Scientist: How can an antibody grip a site where a helix meets a strand, mixing greasy side chains, charges and exposed backbone? The target is a bacterial GIY-YIG domain-containing protein.

Target: MKSKKTAANKSWVVYLLRCNDNSIYTGCTNDIEKRLIAHSKGTASKYTRAKRPVKLLKISRHMNRKEAMRLEIEIKKMPKEKKIVALG

Starting Fv: VH: QVHLVQSGAEVKEPGSSVTVSCKASGGDFRTYVISWVRQAPGQGLEWMGGIILIFGKATSAQRFQGRVTFTADESTTTVYMDLSSLRSDDTAVYYCARGDIFIYLGSGTIAVSAFVSWGQGTLVTVSS VL: EIVMTQSPATLSLSSGERATLSCRASRSVGTSLAWYQQKPGQAPRLLIYDASRLATGFSARFAGSGSGTEFTLTISSLQSEDSAIYYCQQYLNFPSLTFGQGTKVEIK

Folding the sequences together gives this model.
């Protein structure tokens, strides 16, 4: 199990949501369905709880957790217009 | 910006099967919900079902259950509709159409938008 | 299943007249209601979404209104290029999506 997890540890994605005020939320997850449902319940993020409705704009290729967290941080620093292109 | 390009027209015998392809370009394929809508000659639009690509979940309208299958190939950004046991009243133009995924706080579910992009349509003729 | 009923079946008007198309849902769909325009030999085009929001590329002559079970599409000054079939469609909960039977608008 551990060796299989390590070898296949490209289960993480970075995703973008467009919020009601036209801002972009950046997140990462290893389970996009569960994460989107958490957003719909208001248990995923204080930022998205304040903004409604929320559209799924973009999702990255799969990567490992460390890569996803790094990319998420980089994208959060970007101007709105650059975020969509960055996930490429 | 998002373009949906469908496979060409087909002529089929009763009792056979058809596969219609729908290639998406210009956006993020995994964020789409691809539906299939058909239109018999001189008739209205009929939703057949679709697939939520990020979840890999397909569903069909009740009247097509058991005869239609929706699949996707992420590497080619293509969705497929397979319709089996064809009969003459399956003669129609078949469209693929794209909706987007939305999240409404408090719902606990995933919402899908109206169809913002449409393929050009594929005529399937089932000879009598 | 939510049945969508459109009226009239055909609306034949002179250029410049106001067209009013109706769409009724068998139960409430909130504002999850779209209108599509379809010209002969073409795929449908999204015209109105969320009951009242105009899609990109359409004139403000088109206006959608309503919520719940009763919806209206209005064309304020009918132009020759507006001759088409118009379909309403509910999308309250995927995978339960249904279309109305269509209203043909033609210019006399």
């Amino acid at each position: 199990m551990k060796s299989k997890k390590t070898a296949a540890n490209k289960s993480w994605v970075v995703y973008l949501l467009r919020c009601n005020d036209n801002s972009i939320y950046t997140g990462c997850t290893n389970d996009i369905e569960k994460r989107l449902i958490a957003h719909s319940k208001g248990t995923a993020s204080k930022y998205t709880r304040a903004k409604r409705p929320v559209k799924l704009l973009k999702i990255s290729r799969h990567m490992n957790r460390k890569e996803a967290m790094r990319l998420e941080i980089e994208i959060k620093k970007m101007p709105k217009e650059k975020k969509i292109v960055a996930l490429g | 910006q998002v373009h949906l390009v469908q496979s060409g027209a087909e002529v089929k015998e009763p009792g056979s099967s058809v596969t219609v392809s729908c290639k998406a370009s210009g956006g993020d394929f995994r964020t789409y919900v691809i539906s299939w809508v058909r239109q018999a000659p001189g008739q209205g639009l009929e939703w057949m079902g679709g697939i939520i690509l990020i979840f890999g979940k397909a569903t069909s309208a009740q009247r097509f259950q058991g005869r239609v299958t929706f699949t996707a190939d992420e590497s080619t950004t293509t969705v497929y509709m397979d319709l089996s046991s064809l009969r003459s009243d399956d003669t129609a133009v078949y469209y693929c159409a794209r909706g987007d995924i939305f999240i409404y706080l408090g719902s606990g579910t995933i919402a899908v938008s109206a169809f913002v992009s449409w393929g050009q349509g594929t005529l399937v003729t089932v000879s009598s | 299943e939510i049945v969508m009923t459109q009226s009239p079946a055909t609306l034949s008007l002179s250029s410049g007249e106001r067209a009013t198309l109706s769409c009724r849902a068998s139960r409430s769909v909130g504002t999850s209601l779209a209108w599509y325009q379809q010209k002969p030999g073409q795929a449908p085009r999204l015209l109105i979404y969320d009951a009242s929001r105009l899609a990109t590329g359409f004139s403000a002559r088109f206006a959608g209104s309503g919520s719940g079970t009763e919806f209206t599409l209005t064309i304020s000054s009918l132009q020759s290029e507006d001759s088409a079939i118009y379909y309403c469609q509910q999308y309250l909960n995927f995978p339960s999506l249904t279309f109305g039977q269509g209203t043909k608008v033609e210019i006399k």

Colleague: It has to cover nonpolar surface while satisfying the polar groups. Here the heavy chain (HC) makes the contacts rather than the light chain (LC), and each is numbered sequentially. All structures and outcomes come from computer models, not measurements.

Scientist: Take HC F102W, S107G and G108R, in CDR-H3. Phe102 rests on target Lys55, Ser107 bonds backbone to backbone with target Ser40, and Gly108 only grazes the helix. Do they make the predicted binding less effective?

Colleague: Yes, less effective, so the start remains the current lead. Trp102 spreads over target Pro53, Val54 and Lys55, but HC Ile103 loses target Leu17 and Leu36, which may outweigh that gain.

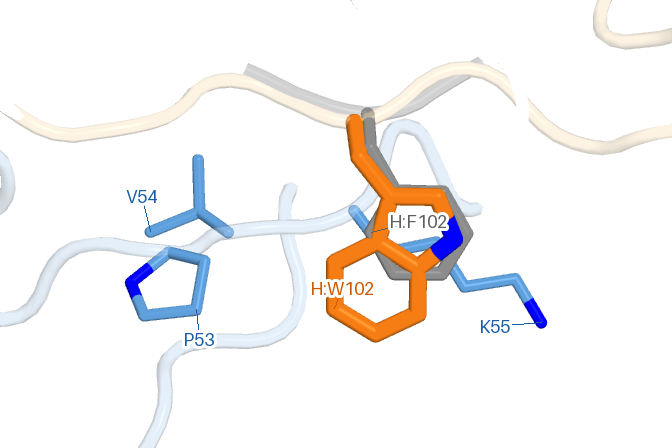
HC F102W beside target Pro53, Val54 and Lys55, with the old side chain gray, the new one orange and the target blue. Dashes in these pictures mark polar contacts in a single prediction; a bond that most other predictions lack is treated as absent in the text.

Scientist: Consider HC I103N, L105T and G108N. Ile103 nestles among target Leu17, Leu36, His39, Ser40 and Val54, while Leu105 lies against target Arg49 and Arg52. Is predicted binding raised, lowered or preserved?

Colleague: Lowered sharply, with no reliable binding arrangement. A polar amide probably suits Ile103's largely nonpolar pocket poorly, though three things change at once.

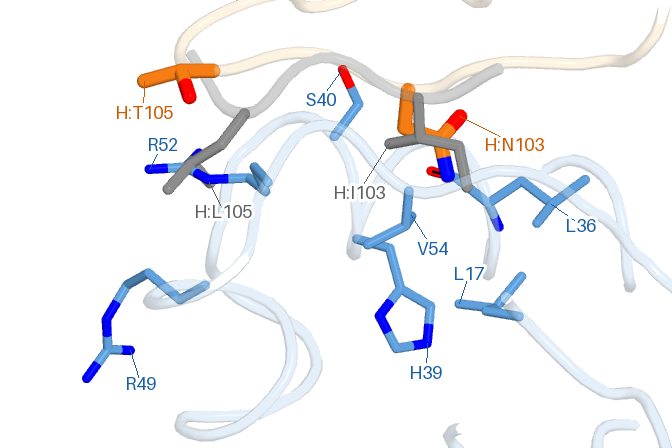
HC I103N and L105T with target Leu36, Arg52 and Val54.

Scientist: What about HC I101E, L105F and S107T? Ile101 leans on target Leu56 and pairs with its backbone; Leu105 and Ser107 meet the target's arginines and Ser40. Is modelled binding enhanced?

Colleague: No, greatly diminished, and the model cannot place the antibody confidently. Burying a carboxylate against leucine is one plausible cost.

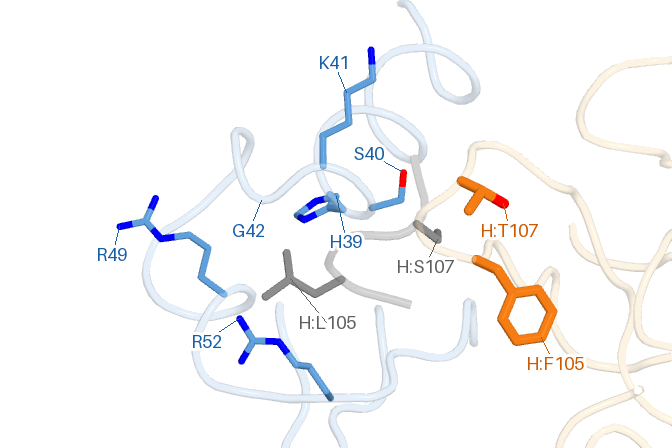
HC L105F and S107T, overlaid on the earlier design's pose, near target Ser40, Arg49 and Arg52.

Scientist: Next are HC F55H, I103F and A111V. Phe55, in CDR-H2, covers target Glu33 and Leu36, Ile103 occupies its pocket, and Ala111 has no stable contact. Does the modelled complex tighten or loosen?

Colleague: It loosens greatly, leaving no trustworthy geometry. A rigid ring may not fit where isoleucine does, and histidine offers a less greasy face.

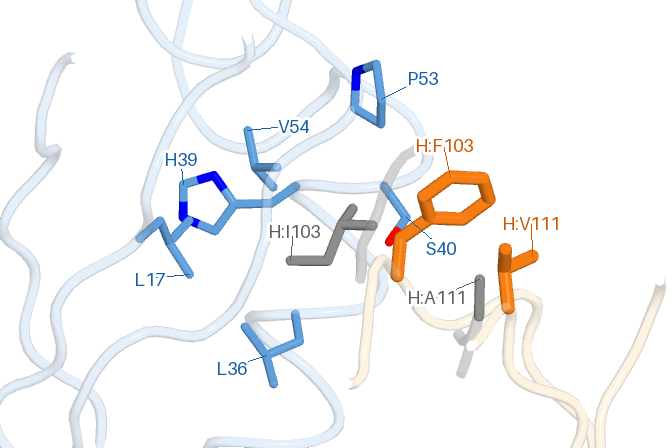
HC I103F and A111V with target Leu17, Leu36 and Val54.

Scientist: HC I54V, L105P and G108R come together. Ile54 touches target Ile32 and Ile59, Leu105 the two arginines, and Gly108 almost nothing. Is the binder predicted to be less effective?

Colleague: No, more effective, and this variant becomes the current lead. Val54 of the HC meets target Ile32 and Leu56, Pro105 meets target Arg52 and Pro53, and Arg108 merely brushes the helix. Proline may steady the loop, but backbone pairing with target Ser40 is lost, so the contacts don't fully explain the gain.

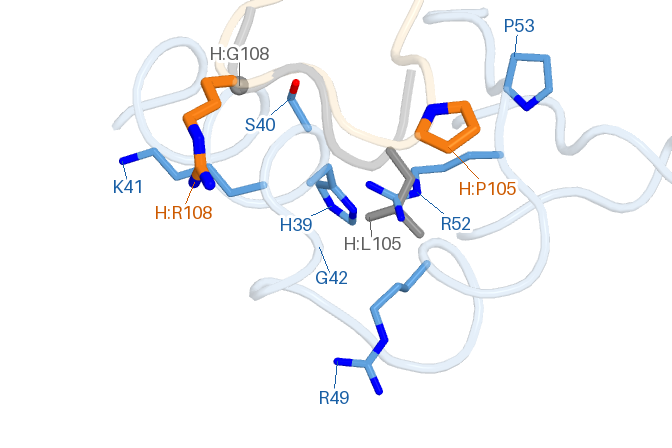
HC L105P and G108R near target Ser40, Arg52 and Pro53.

Scientist: On that lead, take HC G106I and R108S. Gly106 skims target Arg52, and Arg108 skims target Ile37, Ser40 and Lys41. What happens to predicted binding?

Colleague: It falls. Ser108's backbone bonds to target Ser40, but HC Ser107 and Thr109 lose their bonds there, and Ile106 finds no lasting partner. The turn may need glycine's flexibility.

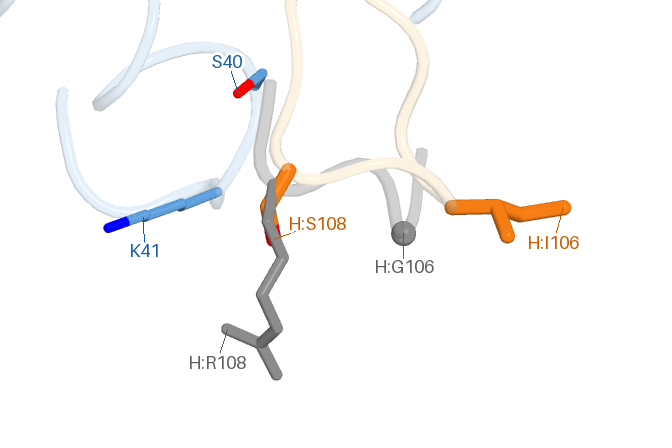
HC R108S and G106I near target Ser40 and Lys41.

Scientist: Now HC F102W and S107G return on the current lead, where Phe102 touches target Lys55 and Ser107's backbone bonds to target Ser40. Is predicted binding enhanced?

Colleague: Yes, enhanced, and both are carried forward. Trp102 spans target Pro53 through Lys55, while the backbones of HC Tyr104, Gly106 and Gly107 all bond to target Ser40. The first variant also has both, plus Arg108, so their benefit apparently depends on HC Val54, Pro105 or the two together.

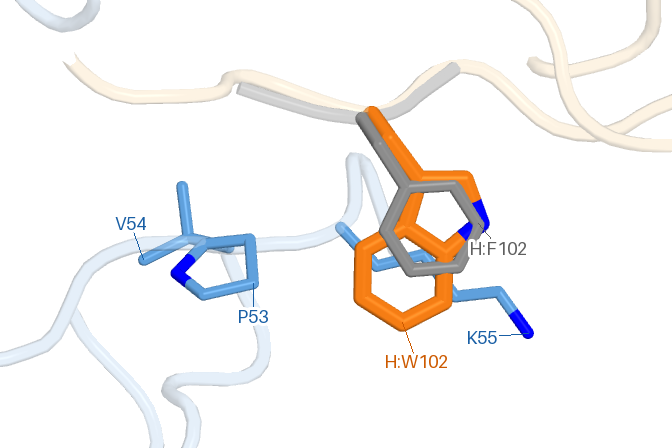
HC F102W against target Pro53, Val54 and Lys55.

Scientist: Consider HC R30D and I103K. Arg30, in CDR-H1, lies on target Ile59 and bonds to the backbone of target Ser60; Ile103 sits in its pocket. Does the modelled complex tighten or loosen?

Colleague: It loosens severely, with no dependable placement. Lysine would put a charge among nonpolar groups, a likely penalty, although the charge reversal at HC position 30 could contribute.

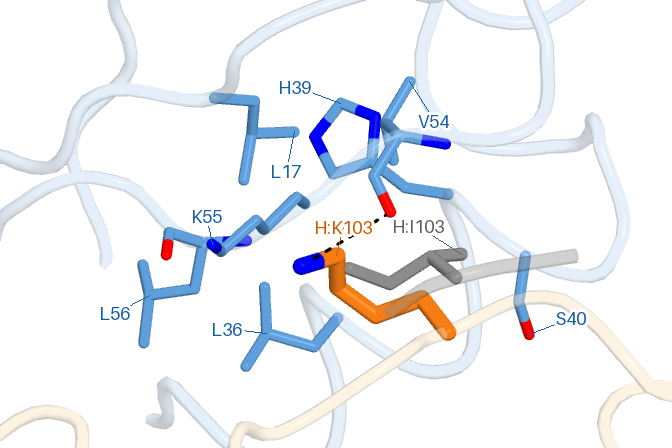
HC I103K with target Leu36, His39 and Val54.

Scientist: And HC F55Y with P105I? Phe55 now covers target Ile32, Glu33 and Leu36, and Pro105 touches target Arg52. Is the binder less effective in the model?

Colleague: Yes, much less. Tyr55 keeps only target Glu33, Ile105 still reaches Arg52, and HC Ile103 trades target Leu36 for Leu17. The hydroxyl may pull the ring off the greasy patch, and losing proline may relax the loop.

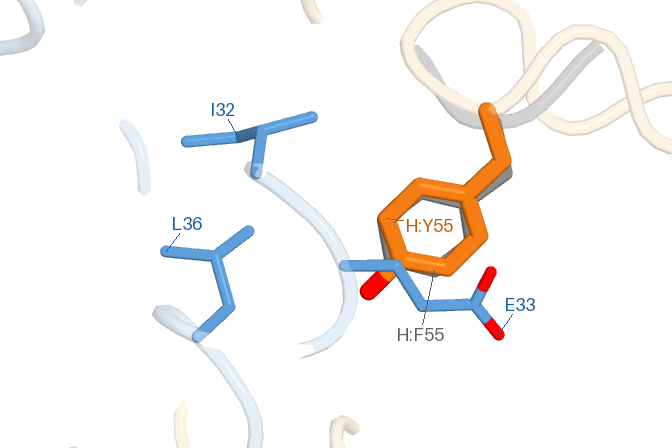
HC F55Y beside target Ile32, Glu33 and Leu36.

Scientist: Take HC D100E, P105L and I110F. Asp100 forms a salt bridge with target Lys55, Pro105 meets target Arg52, and Ile110 covers target Leu36 and Ile37. Does predicted binding rise, fall or hold?

Colleague: It falls. Glu100 and Leu105 keep those partners, but Phe110 hardly reaches the helix, and HC Tyr104 and Gly106 lose their bonds to target Ser40. The loop probably sits less snugly.

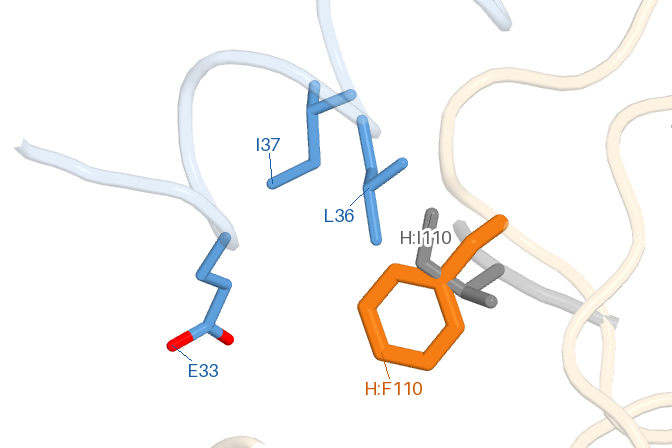
HC I110F near target Glu33, Leu36 and Ile37.

Scientist: What about HC T31L, F55W and I103Y? Thr31 touches target Leu56 and Lys58, while Phe55 and Ile103 share target Leu36. Is modelled binding enhanced?

Colleague: No, heavily diminished, and no convincing complex emerges. All three side chains grow, so crowding is a reasonable guess.

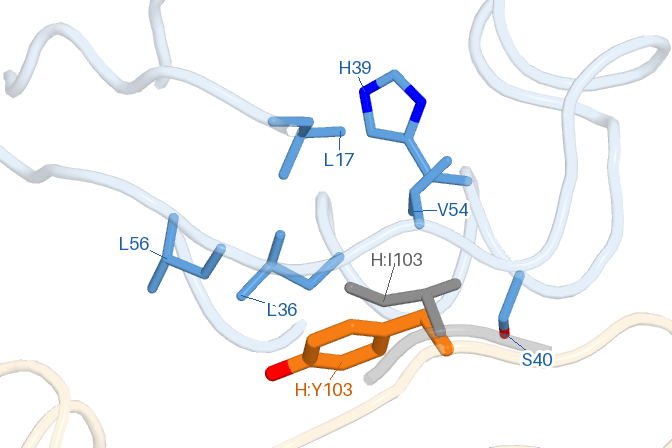
HC I103Y with target Leu17, Leu36 and Val54.

Scientist: Next come HC R30I, I101V and G106F. Arg30 contacts target Ile59 and Ser60, Ile101 holds target Leu56, and Gly106 pairs with the backbone of target Ser40. Is the modelled complex tighter or looser?

Colleague: Far looser. Ile30 keeps target Ile59 but drops the hydrogen bond, Val101 preserves its contacts, and Phe106 loses hold of the target. As with isoleucine there, a bulky replacement for glycine may disturb the turn.

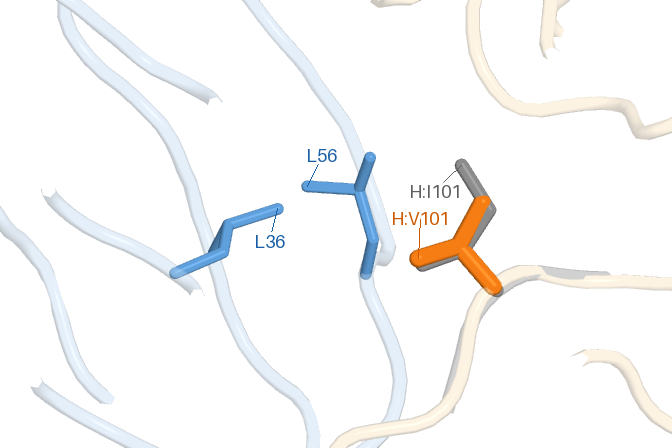
HC I101V beside target Leu36 and Leu56.

Scientist: Consider HC T31L with Y104R. Thr31 rests on target Leu56 and Lys58; Tyr104 lies on target Pro53 and bonds through its backbone to target Ser40. Is predicted binding less effective?

Colleague: Yes, less effective. Leu31 reaches target Leu56 through Ile59, but HC Asp28, Val54 and Ile103 each lose a contact, and Arg104 scarcely engages. Leucine may displace its neighbours, while arginine may be unwelcome near target Arg52.

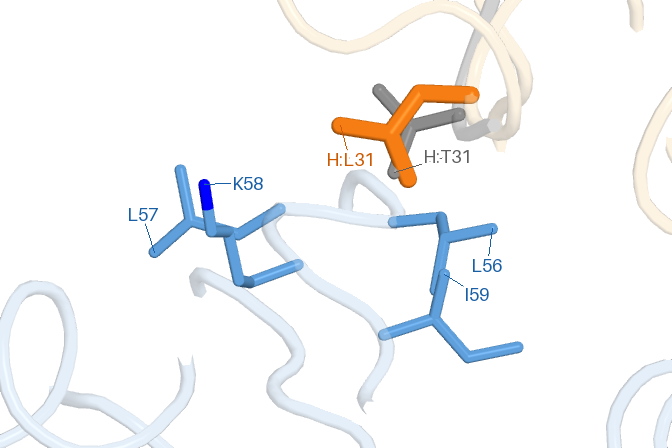
HC T31L along target Leu56, Leu57, Lys58 and Ile59.

Scientist: Take HC R30Y, I110E and A111F. Arg30 contacts target Ile59 and Ser60, Ile110 covers target Leu36 and Ile37, and Ala111 has no regular partner. Is predicted binding raised, lowered or preserved?

Colleague: Raised, making this the current lead. Tyr30 lies on target Ile59. Glu110 leaves the interface, but Phe111 takes over target Leu36 and Ile37, with HC Thr109 also meeting Ile37. Covering that patch seems to matter more than which residue does it, though no substitution is isolated.

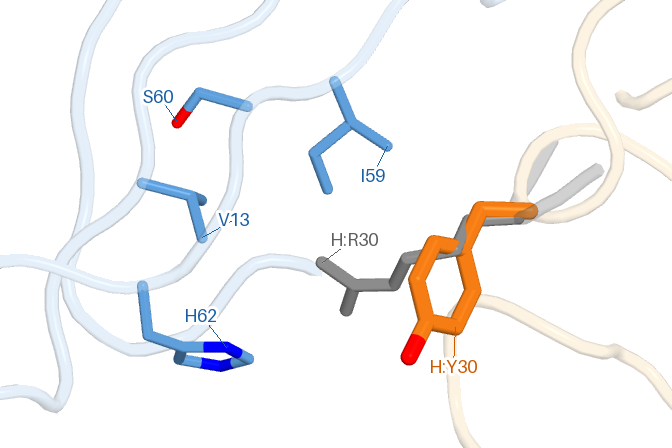
HC R30Y near target Ile59, Ser60 and His62.

Scientist: What of HC F55H, W102Y and G107D? Phe55 covers target Ile32, Glu33 and Leu36, Trp102 spans target Pro53 through Lys55, and Gly107 bonds to target Ser40. Is modelled binding enhanced?

Colleague: No, diminished. His55 retains only target Glu33, Tyr102 only Lys55, and Asp107 just grazes Lys41. Reduced nonpolar coverage and rearranged bonds to Ser40 probably share the blame.

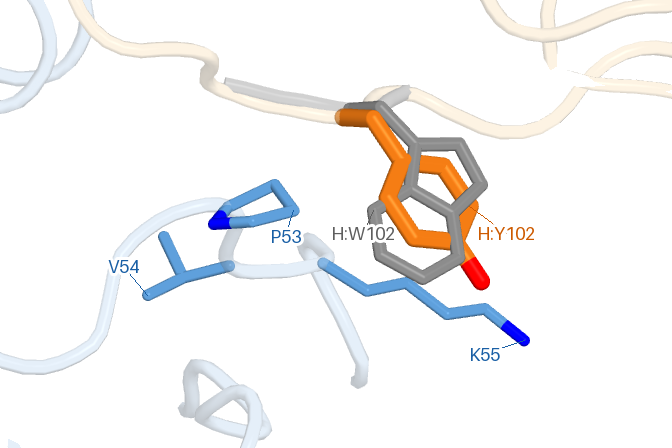
HC W102Y beside target Pro53, Val54 and Lys55.

Scientist: Which design comes out best overall?

Colleague: The current lead, carrying HC R30Y, I54V, F102W, L105P, S107G, G108R, I110E and A111F. Its interface is confidently modelled, and its predicted binding is far better than the start's.

Final Fv: VH: QVHLVQSGAEVKEPGSSVTVSCKASGGDFYTYVISWVRQAPGQGLEWMGGIILVFGKATSAQRFQGRVTFTADESTTTVYMDLSSLRSDDTAVYYCARGDIWIYPGGRTEFVSAFVSWGQGTLVTVSS VL: EIVMTQSPATLSLSSGERATLSCRASRSVGTSLAWYQQKPGQAPRLLIYDASRLATGFSARFAGSGSGTEFTLTISSLQSEDSAIYYCQQYLNFPSLTFGQGTKVEIK

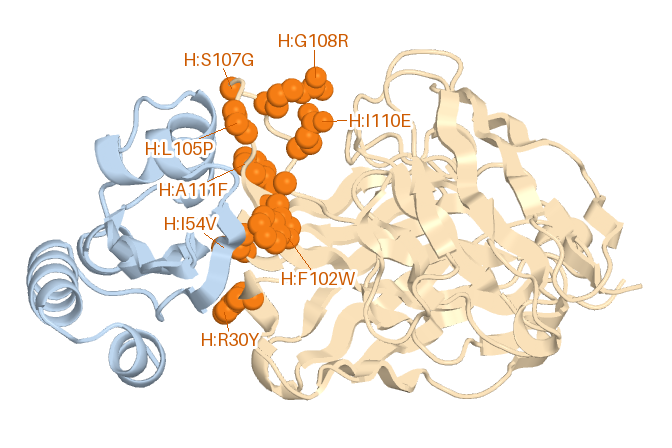
The final complex, with the target pale blue, the binder pale orange and substituted side chains as orange spheres.

Scientist: So what does this target want from a binder?

Colleague: The predictions favor nonpolar cover of the target's helix around Leu36, from HC Phe55, Ile103 and Phe111. Along the target's strand, they favor backbone pairing by HC Ile101 and Ile103, with broad Trp102 alongside. Proline at HC 105 and glycines at 106 and 107 suit the turn against target Ser40. Salt bridges from HC Asp28, Lys57 and Asp100 to target Lys58, Glu33 and Lys55 complete the site.

They disfavor polar, charged or aromatic replacements for HC Ile103, other rings at 55 and bulk at 106. Those substitutions always come in combinations, so each warning is an inference.